Fitting a nanobody to a polymerase beta nucleotidyltransferase domain

A protein surface that mixes oily side chains with charged ones poses a double problem: a binder must shield the former from water while leaving the latter solvated or suitably paired. The site considered here, formed largely by helix and strand, belonged to a polymerase beta nucleotidyltransferase domain-containing protein from Campylobacterota.

The target sequence was: MINKNIIIQELKNIKPLYEKEGIILVGLFGSYAQDKQHQFSDIDIAYKMDYKKFSQKYKDGFSKLLRIDAIKNELTDRFKTRVDLVPDENKKLFDRLLYV

The starting binder was a nanobody of 124 residues: ELQLVESGGGLVQAGGSLTVSCAASGRTSSINTIGWSRQAPGKERELVAGINSGGSITYADSVKGRFTISRDNAKNTLYLQMNSLKPEDTAMYYCAADEIRRSPSGPIIQYFYWGQGTQVTVSG

Co-folded model of the target and the binder:
Amino acid sequence: MINKNIIIQELKNIKPLYEKEGIILVGLFGSYAQDKQHQFSDIDIAYKMDYKKFSQKYKDGFSKLLRIDAIKNELTDRFKTRVDLVPDENKKLFDRLLYV
Amino acid sequence: ELQLVESGGGLVQAGGSLTVSCAASGRTSSINTIGWSRQAPGKERELVAGINSGGSITYADSVKGRFTISRDNAKNTLYLQMNSLKPEDTAMYYCAADEIRRSPSGPIIQYFYWGQGTQVTVSG
């Protein structure tokens, strides 16, 4: 069964790839970060957007929306478990965020 | 929080028409762009039609002339009128929107919202 340590290591490995387009993976939170996951639990990942950099390739809100959805699908395929991506506001409310 | 709920999907014969709706609730005044995407089995999700904050409308080439997007701001509802339907229009149709928040001295933060989808099936 995939666990938080495996998820964190894999996120660290791929982090530079998404940073090239302006998506900064910040960390893992939710049930997987707390070792409370079950078979239907989502992997919850916090991210930040470098708005200027991401906008260089994705000019409008729809193209950005489609790219964010595609990233969720890429991560879901990688982990074989549904991934949810959540914007990291500077006022963090994430319970037990594990940084990558 | 912004919530989006689609309805109106169903089974329709080729050449027929159908309207799907997206009811928006919550922070609806902060919507920047809103629109429709779709995903057919075995295919990637694609844009169908969208309305940006300036009111400009964009359609995918595959639906131009057949589909019409519209918005009723009093009801916070987005519509997609689909005419001359073809079997290749069969898909799960998703309402989607974004919201941009800017603090005076902070970064721009963009939020994305999707609905659960409504199934449209076009039989030949």
């Amino acid at each position: 069964m995939i666990n938080k340590n495996i998820i964190i290591q894999e996120l660290k490995n791929i982090k530079p790839l998404y940073e090239k387009e302006g998506i900064i993976l910040v960390g893992l939170f939710g049930s997987y970060a707390q070792d409370k996951q079950h078979q239907f639990s989502d992997i919850d990942i916090a991210y930040k957007m470098d708005y200027k950099k991401f906008s260089q390739k994705y000019k409008d809100g729809f193209s950005k929306l489609l790219r964010i959805d595609a990233i969720k699908n890429e991560l879901t395929d990688r982990f074989k478990t549904r991934v949810d991506l959540v914007p990291d506001e500077n006022k963090k409310l994430f319970d037990r965020l594990l940084y990558v | 929080e912004l919530q989006l709920v689609e309805s109106g999907g169903g089974l329709v014969q080729a050449g027929g028409s159908l309207t799907v709706s997206c009811a928006a609730s919550g922070r609806t005044s902060s919507i920047n762009t809103i629109g429709w995407s779709r995903q057919a089995p075995g295919k990637e999700r694609e844009l169908v039609a969208g309305i940006n904050s300036g009111g400009s409308i964009t359609y995918a080439d595959s639906v131009k002339g057949r589909f019409t997007i519209s918005r009723d701001n009093a009801k916070n509802t987005l519509y997609l009128q689909m005419n001359s339907l073809k079997p290749e229009d069969t898909a799960m149709y998703y309402c989607a929107a974004d919201e941009i928040r800017r603090s005076p001295s902070g970064p721009i933060i963009q939020y994305f919202y999707w609905g659960q989808g409504t199934q449209v099936t076009v039989s030949g």

Residues are numbered sequentially along each chain, not by an antibody convention. All structures and effects on binding were computed, and none was measured. Each mutant was made from the best design so far, called the incumbent, and compared with it.

The first mutant changed Tyr111 to Arg and Phe112 to Trp, both in the binder's CDR3 loop, and its predicted affinity came out far behind that of the starting design. Tyr111 had rested against target Pro87 and hydrogen-bonded to Glu89, while Phe112 had nestled among target Met49, Lys64, Leu65 and Ile68. The mutant could not be placed reliably on the target. A bulkier ring at 112 or the loss of the ring at 111 may have spoiled the fit.

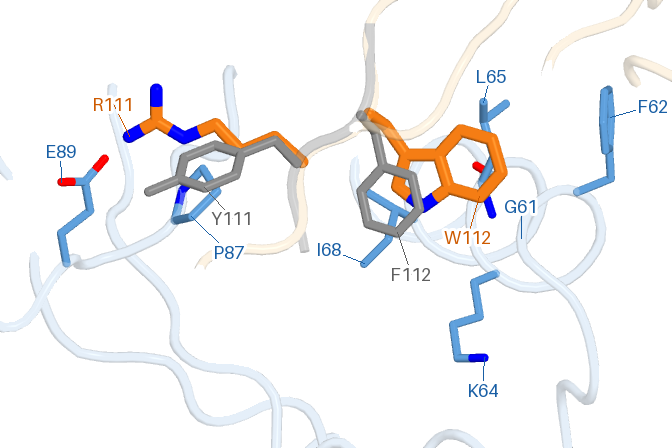
Tyr111 to Arg and Phe112 to Trp, with old side chains gray, new ones orange, and target residues, including Leu65, Ile68, Pro87 and Glu89, blue. Each close-up shows one of several predicted models, with close polar atoms joined by dashes; a bond that most other predictions lack is treated as absent in the text.

After Gly50 to Trp in CDR2 and Ile108 to Leu in CDR3, the binder was expected to show a large loss in affinity. Gly50 had grazed target Phe62, and Ile108 had lain against target Tyr51. No dependable binding arrangement emerged. There may have been no room for an indole where glycine had stood, although the leucine could also have contributed.

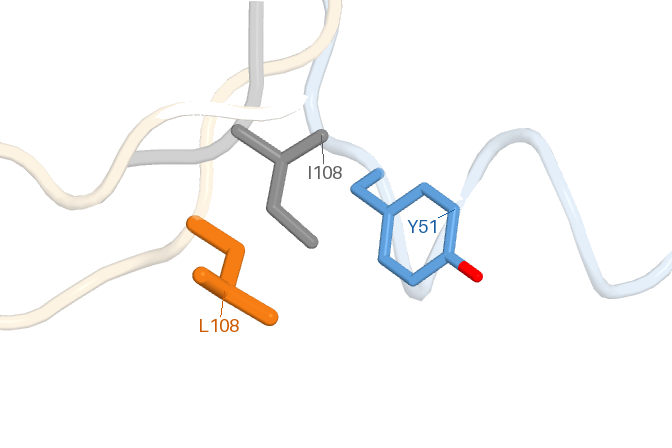
Ile108 to Leu beside target Tyr51.

According to the prediction, the mutant with Glu99 to Ile and Arg102 to Tyr in CDR3 bound far worse than the incumbent. Neither original residue had a persistent contact with the target, and the new complex was uncertain, so the contacts did not explain the result.

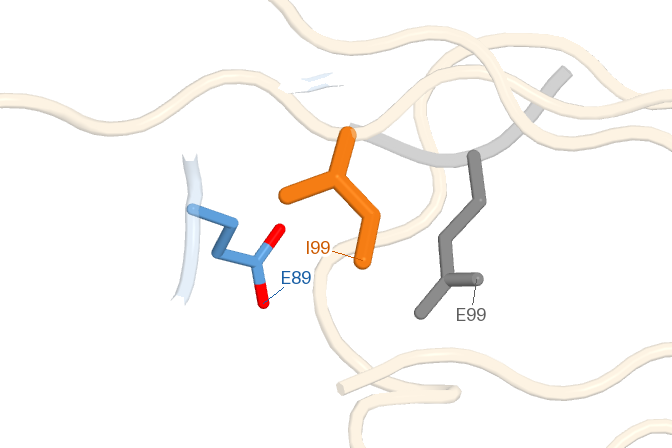
Glu99 to Ile, shown with target Glu89.

Ser29 to Asp in CDR1 together with Gln110 to Pro in CDR3 was modelled as an affinity-enhancing change. Position 29 made no lasting contact before or after. Gln110 had leaned on target Met49, whereas proline reached both Met49 and Tyr51. Its nonpolar ring plausibly suited those side chains and may have stiffened the loop, but its effect was not separated from that of Asp29. Both mutations were carried forward.

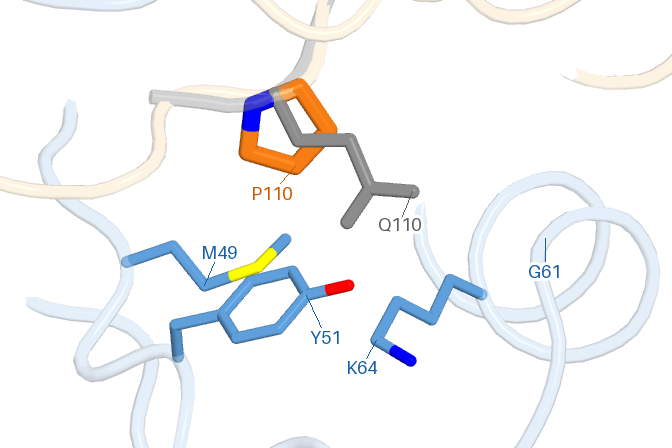
Gln110 to Pro near target Met49 and Tyr51.

With Ala96 to Tyr and Ile108 to Met, both in CDR3, the computed affinity fell far behind that of the new incumbent. The methyl group of Ala96 had met target Leu65, and Ile108 had met target Tyr51. The mutant's position on the target was unresolved, so crowding by the much larger tyrosine remained only a possible cause.

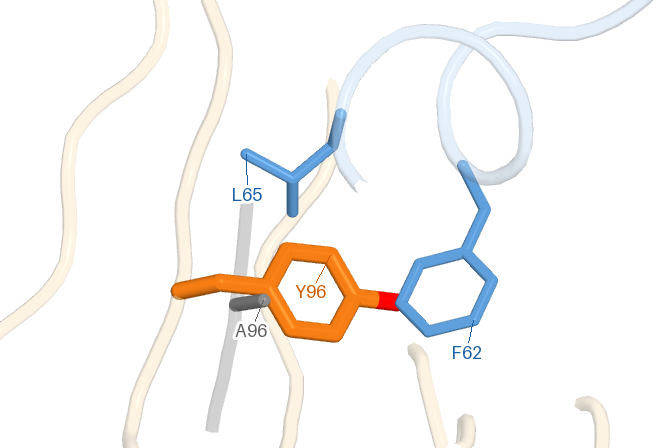
Ala96 to Tyr near target Phe62 and Leu65.

After the CDR3 mutations Ala97 to Gly and Ile109 to Thr, a large loss in affinity was predicted. Position 97 still brushed target Leu65. Ile109 had lain against target Glu89, but threonine instead met Tyr47, Met49 and Pro87 and hydrogen-bonded to the Met49 backbone. Meanwhile binder Arg101 lost its salt bridge to target Glu89, binder Tyr111 lost its hydrogen bond to the same residue, and binder Ile108 left target Tyr51. The loop had apparently rearranged, sacrificing more than it gained.

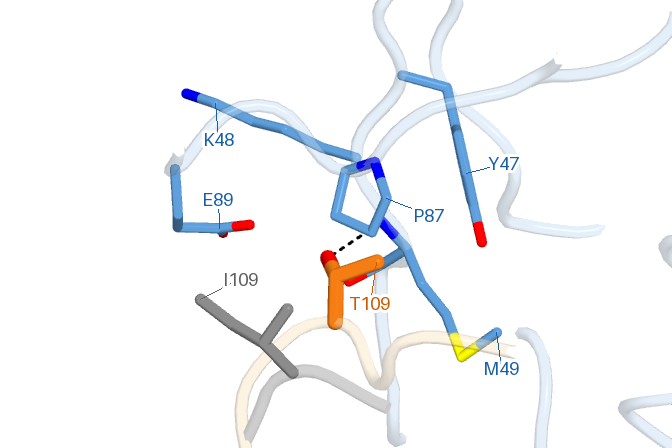
Ile109 to Thr among target Tyr47, Met49, Pro87 and Glu89.

The mutant carrying Thr33 to Trp in CDR1 and Tyr113 to Leu in CDR3 was predicted to bind far worse than the incumbent. Thr33 had sat against target Phe62, while Tyr113 had only skimmed target Leu65. Tryptophan may have been too large for the threonine's place, but there was no trustworthy complex in which to check this.

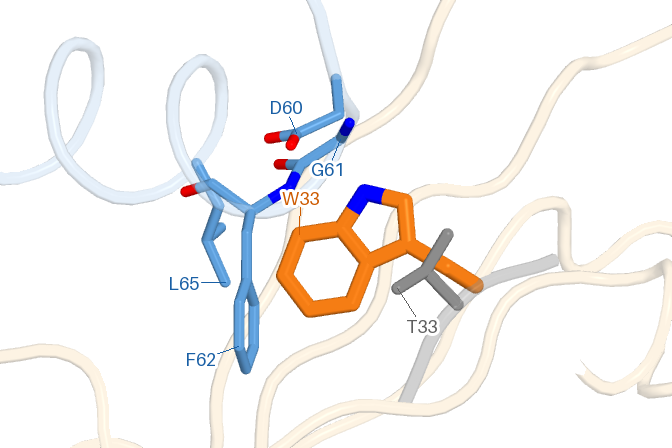
Thr33 to Trp near target Gly61, Phe62 and Leu65.

Glu99 to Leu with Arg102 to Tyr was computed to be strongly affinity-reducing. Again two CDR3 residues without stable target contacts had been replaced, and again no convincing complex formed. This mutant and the earlier one at these positions shared Tyr102 and a hydrophobic residue at 99, either of which might have disturbed the loop.

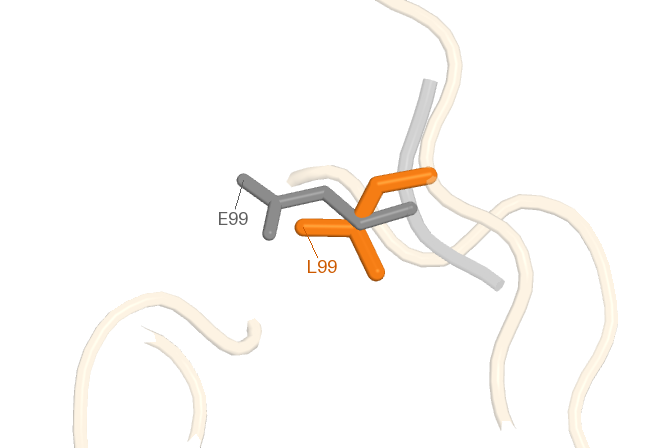
Glu99 to Leu in the binder's CDR3.

The predicted affinity of the mutant combining Thr33 to Tyr and Ala96 to Tyr came out far behind the incumbent's. The small original side chains had fitted against target Phe62 and Leu65, respectively, and the contacts of their replacements could not be established. The result agreed with the idea that these positions lacked room for aromatic rings, without showing which mattered more.

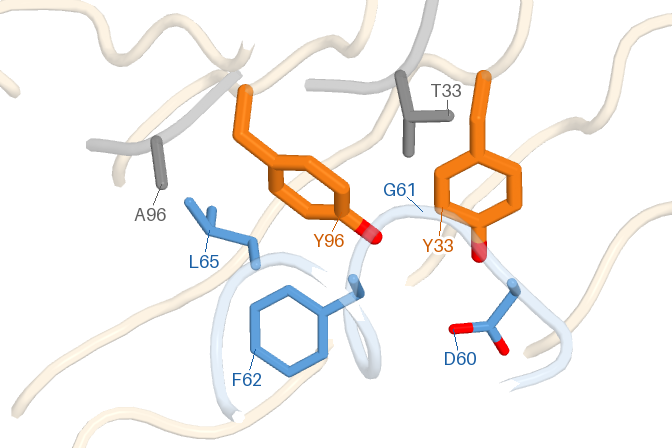
Thr33 to Tyr and Ala96 to Tyr beside target Phe62 and Leu65.

After Asp98 to Leu and Glu99 to Gln in CDR3, the binder was expected to gain affinity. Asp98 had made only glancing contact with target Gly61, whereas leucine settled against Gly61 and Leu65. Binder Thr33 also reached Gly61, while position 99 stayed free of the target. Replacing a carboxylate with hydrocarbon beside a nonpolar helix face probably helped, and the pair prevailed despite losing the salt bridge from binder Arg101 to target Glu89. This mutant became the incumbent.

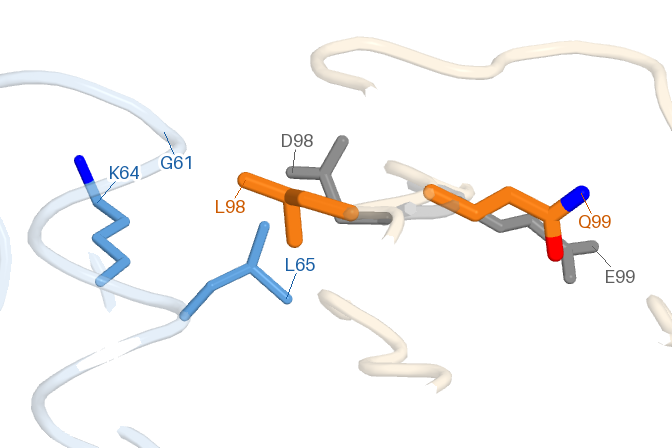
Asp98 to Leu and Glu99 to Gln, with target Gly61, Lys64 and Leu65.

According to the prediction, Ile108 to Leu with Tyr113 to Trp made binding worse. Leucine did not maintain the isoleucine's contact with target Tyr51, and tryptophan, like tyrosine before it, only skimmed target Leu65. Since leucine and isoleucine are isomers, the lost contact suggested that branching mattered at 108 as well as hydrophobicity.

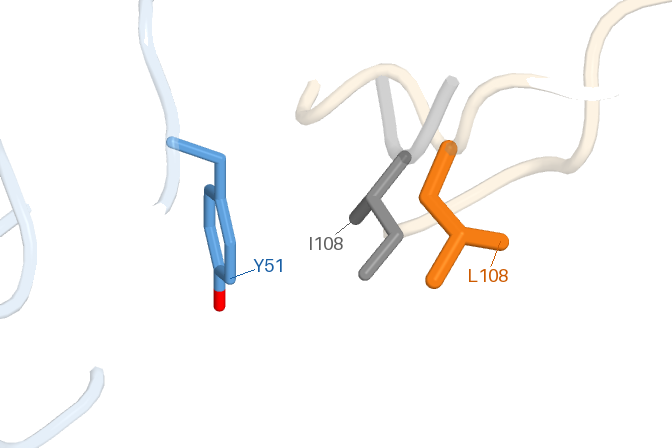
Ile108 to Leu, shown with target Tyr51.

Ile34 to Arg in CDR1 with Leu98 to Trp was modelled as a strongly affinity-reducing change. Ile34 had lightly touched target Phe62, and Leu98 had covered target Gly61 and Leu65. The mutant had no well-defined binding mode. A charge at a formerly nonpolar position, or excess bulk against the helix, could have been responsible.

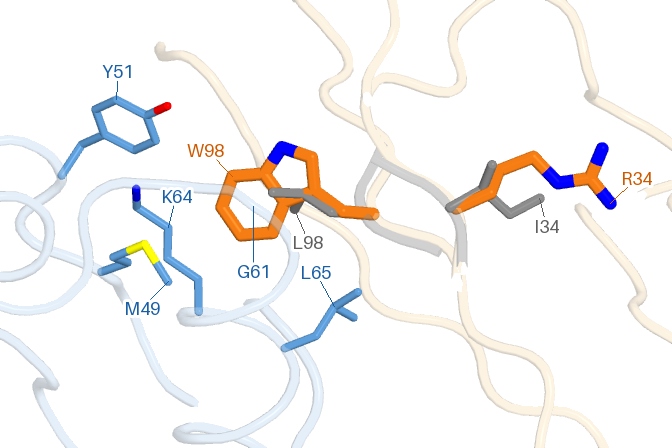
Ile34 to Arg and Leu98 to Trp, with target Gly61, Lys64 and Leu65.

With Thr33 to Leu and Pro110 to Gln, the computed affinity trailed the incumbent's by a wide margin. Thr33 had engaged target Gly61 and Phe62, and Pro110 had engaged target Met49 and Tyr51. Two parts of the interface were thus altered at once, and the resulting complex was too uncertain to show which had suffered.

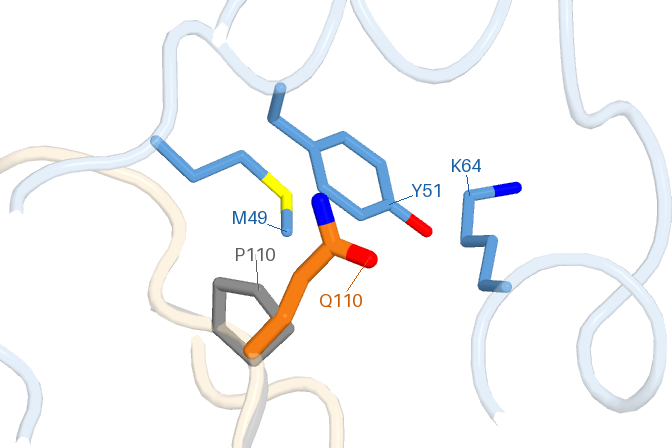
Pro110 to Gln near target Met49, Tyr51 and Lys64.

After Ser30 to Asn in CDR1 and Pro107 to Glu in CDR3, a gain in affinity was predicted. Neither position held a steady contact with the target before or after, but the salt bridge between binder Arg101 and target Glu89 returned. The effect was presumably indirect, perhaps through a change in loop geometry. Both mutations joined the incumbent.

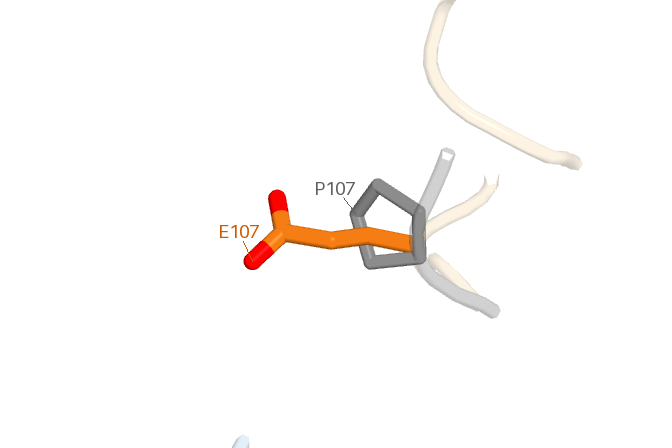
Pro107 to Glu in the binder's CDR3.

The mutant with Thr33 to Leu and Tyr113 to Asp was predicted to bind worse than this incumbent. Leucine kept the contacts with target Gly61 and Phe62, and position 113 still grazed target Leu65. Elsewhere, binder Arg45 lost its close packing against target Asp69, and binder Arg101 lost its salt bridge to target Glu89. The cost seemed to arise away from the mutated positions.

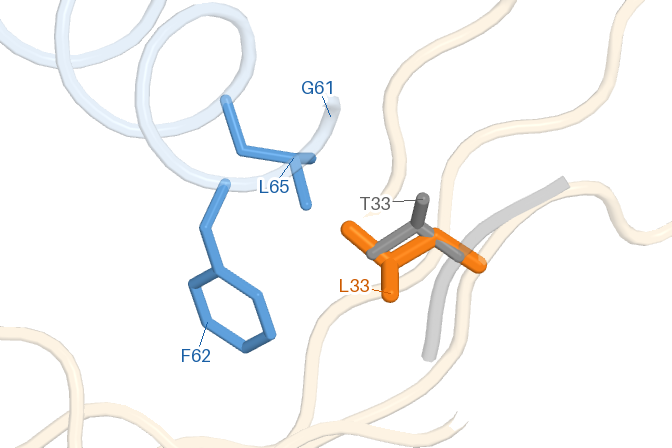
Thr33 to Leu beside target Gly61, Phe62 and Leu65.

Leu98 to Asp with Pro110 to Gln, restoring two starting residues, was computed to reduce affinity greatly. Position 98 gave up target Leu65 for a faint touch on Gly61, and position 110 kept target Met49 but lost Tyr51. The binder's Arg101 salt bridge also disappeared. Because Asp29 and Gln99 remained, this comparison supported the value of Leu98 and Pro110 as a pair.

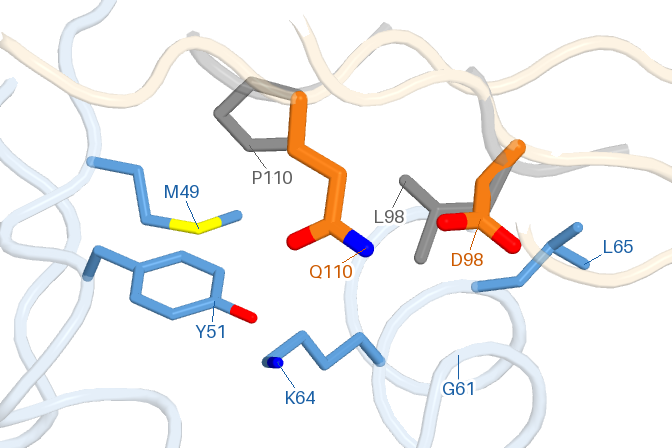
Leu98 to Asp and Pro110 to Gln, with target Met49, Tyr51, Gly61 and Leu65.

The predicted affinity of the mutant with Tyr111 to Ile and Phe112 to Ile came out far behind the incumbent's. Ile111 still met target Pro87 and Glu89 but had no hydroxyl for the hydrogen bond. Ile112 retained target Leu65 and Ile68 but no longer reached Met49 or Lys64. Binder Leu98 also parted from Leu65, and binder Arg45 came near the like charge of target Lys72. Hydrophobicity alone apparently could not replace the aromatic residues.

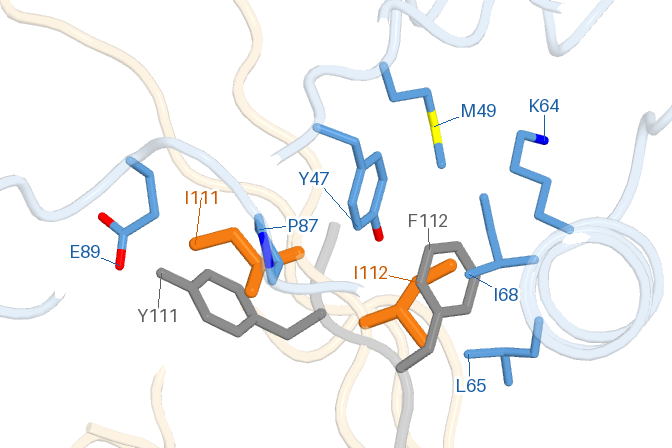
Tyr111 to Ile and Phe112 to Ile among target Met49, Leu65, Ile68, Pro87 and Glu89.

The best design therefore carried Ser29 to Asp, Ser30 to Asn, Asp98 to Leu, Glu99 to Gln, Pro107 to Glu and Gln110 to Pro. It was predicted to bind far better than the starting nanobody, through a confidently modelled interface.

Its sequence was: ELQLVESGGGLVQAGGSLTVSCAASGRTDNINTIGWSRQAPGKERELVAGINSGGSITYADSVKGRFTISRDNAKNTLYLQMNSLKPEDTAMYYCAALQIRRSPSGEIIPYFYWGQGTQVTVSG

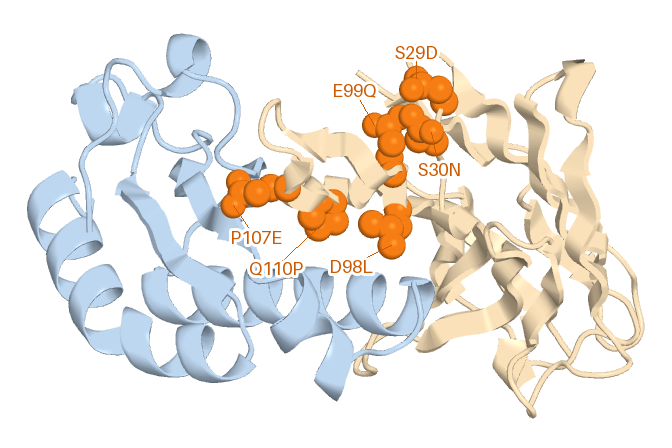
The final complex, with the target pale blue, the binder pale orange and side chains that differ from the start as orange spheres.

The predictions favored a binder that covered the target's helix with closely fitted, mostly nonpolar side chains: Thr33 and framework Leu47 against target Phe62, Ala96 and Leu98 against target Leu65, and Phe112 and framework Trp114 across target Leu65 and Ile68. Beside them, binder Pro110 spanned target Met49 and Tyr51, with binder Ile100 and Ile108 also meeting that tyrosine. The target's acids were best given partners, binder Arg45 for Asp69 and binder Arg101 and Tyr111 for Glu89, with Ile109 packed alongside.

Although paired mutations left individual blame uncertain, the predictions argued against large rings at binder positions 33, 50, 96 and 98, a carboxylate at 98, and replacement of Ile108, Ile109, Tyr111 or Phe112. They also disfavored a hydrophobic residue at 99 combined with tyrosine at 102, even though neither position had steadily touched the target.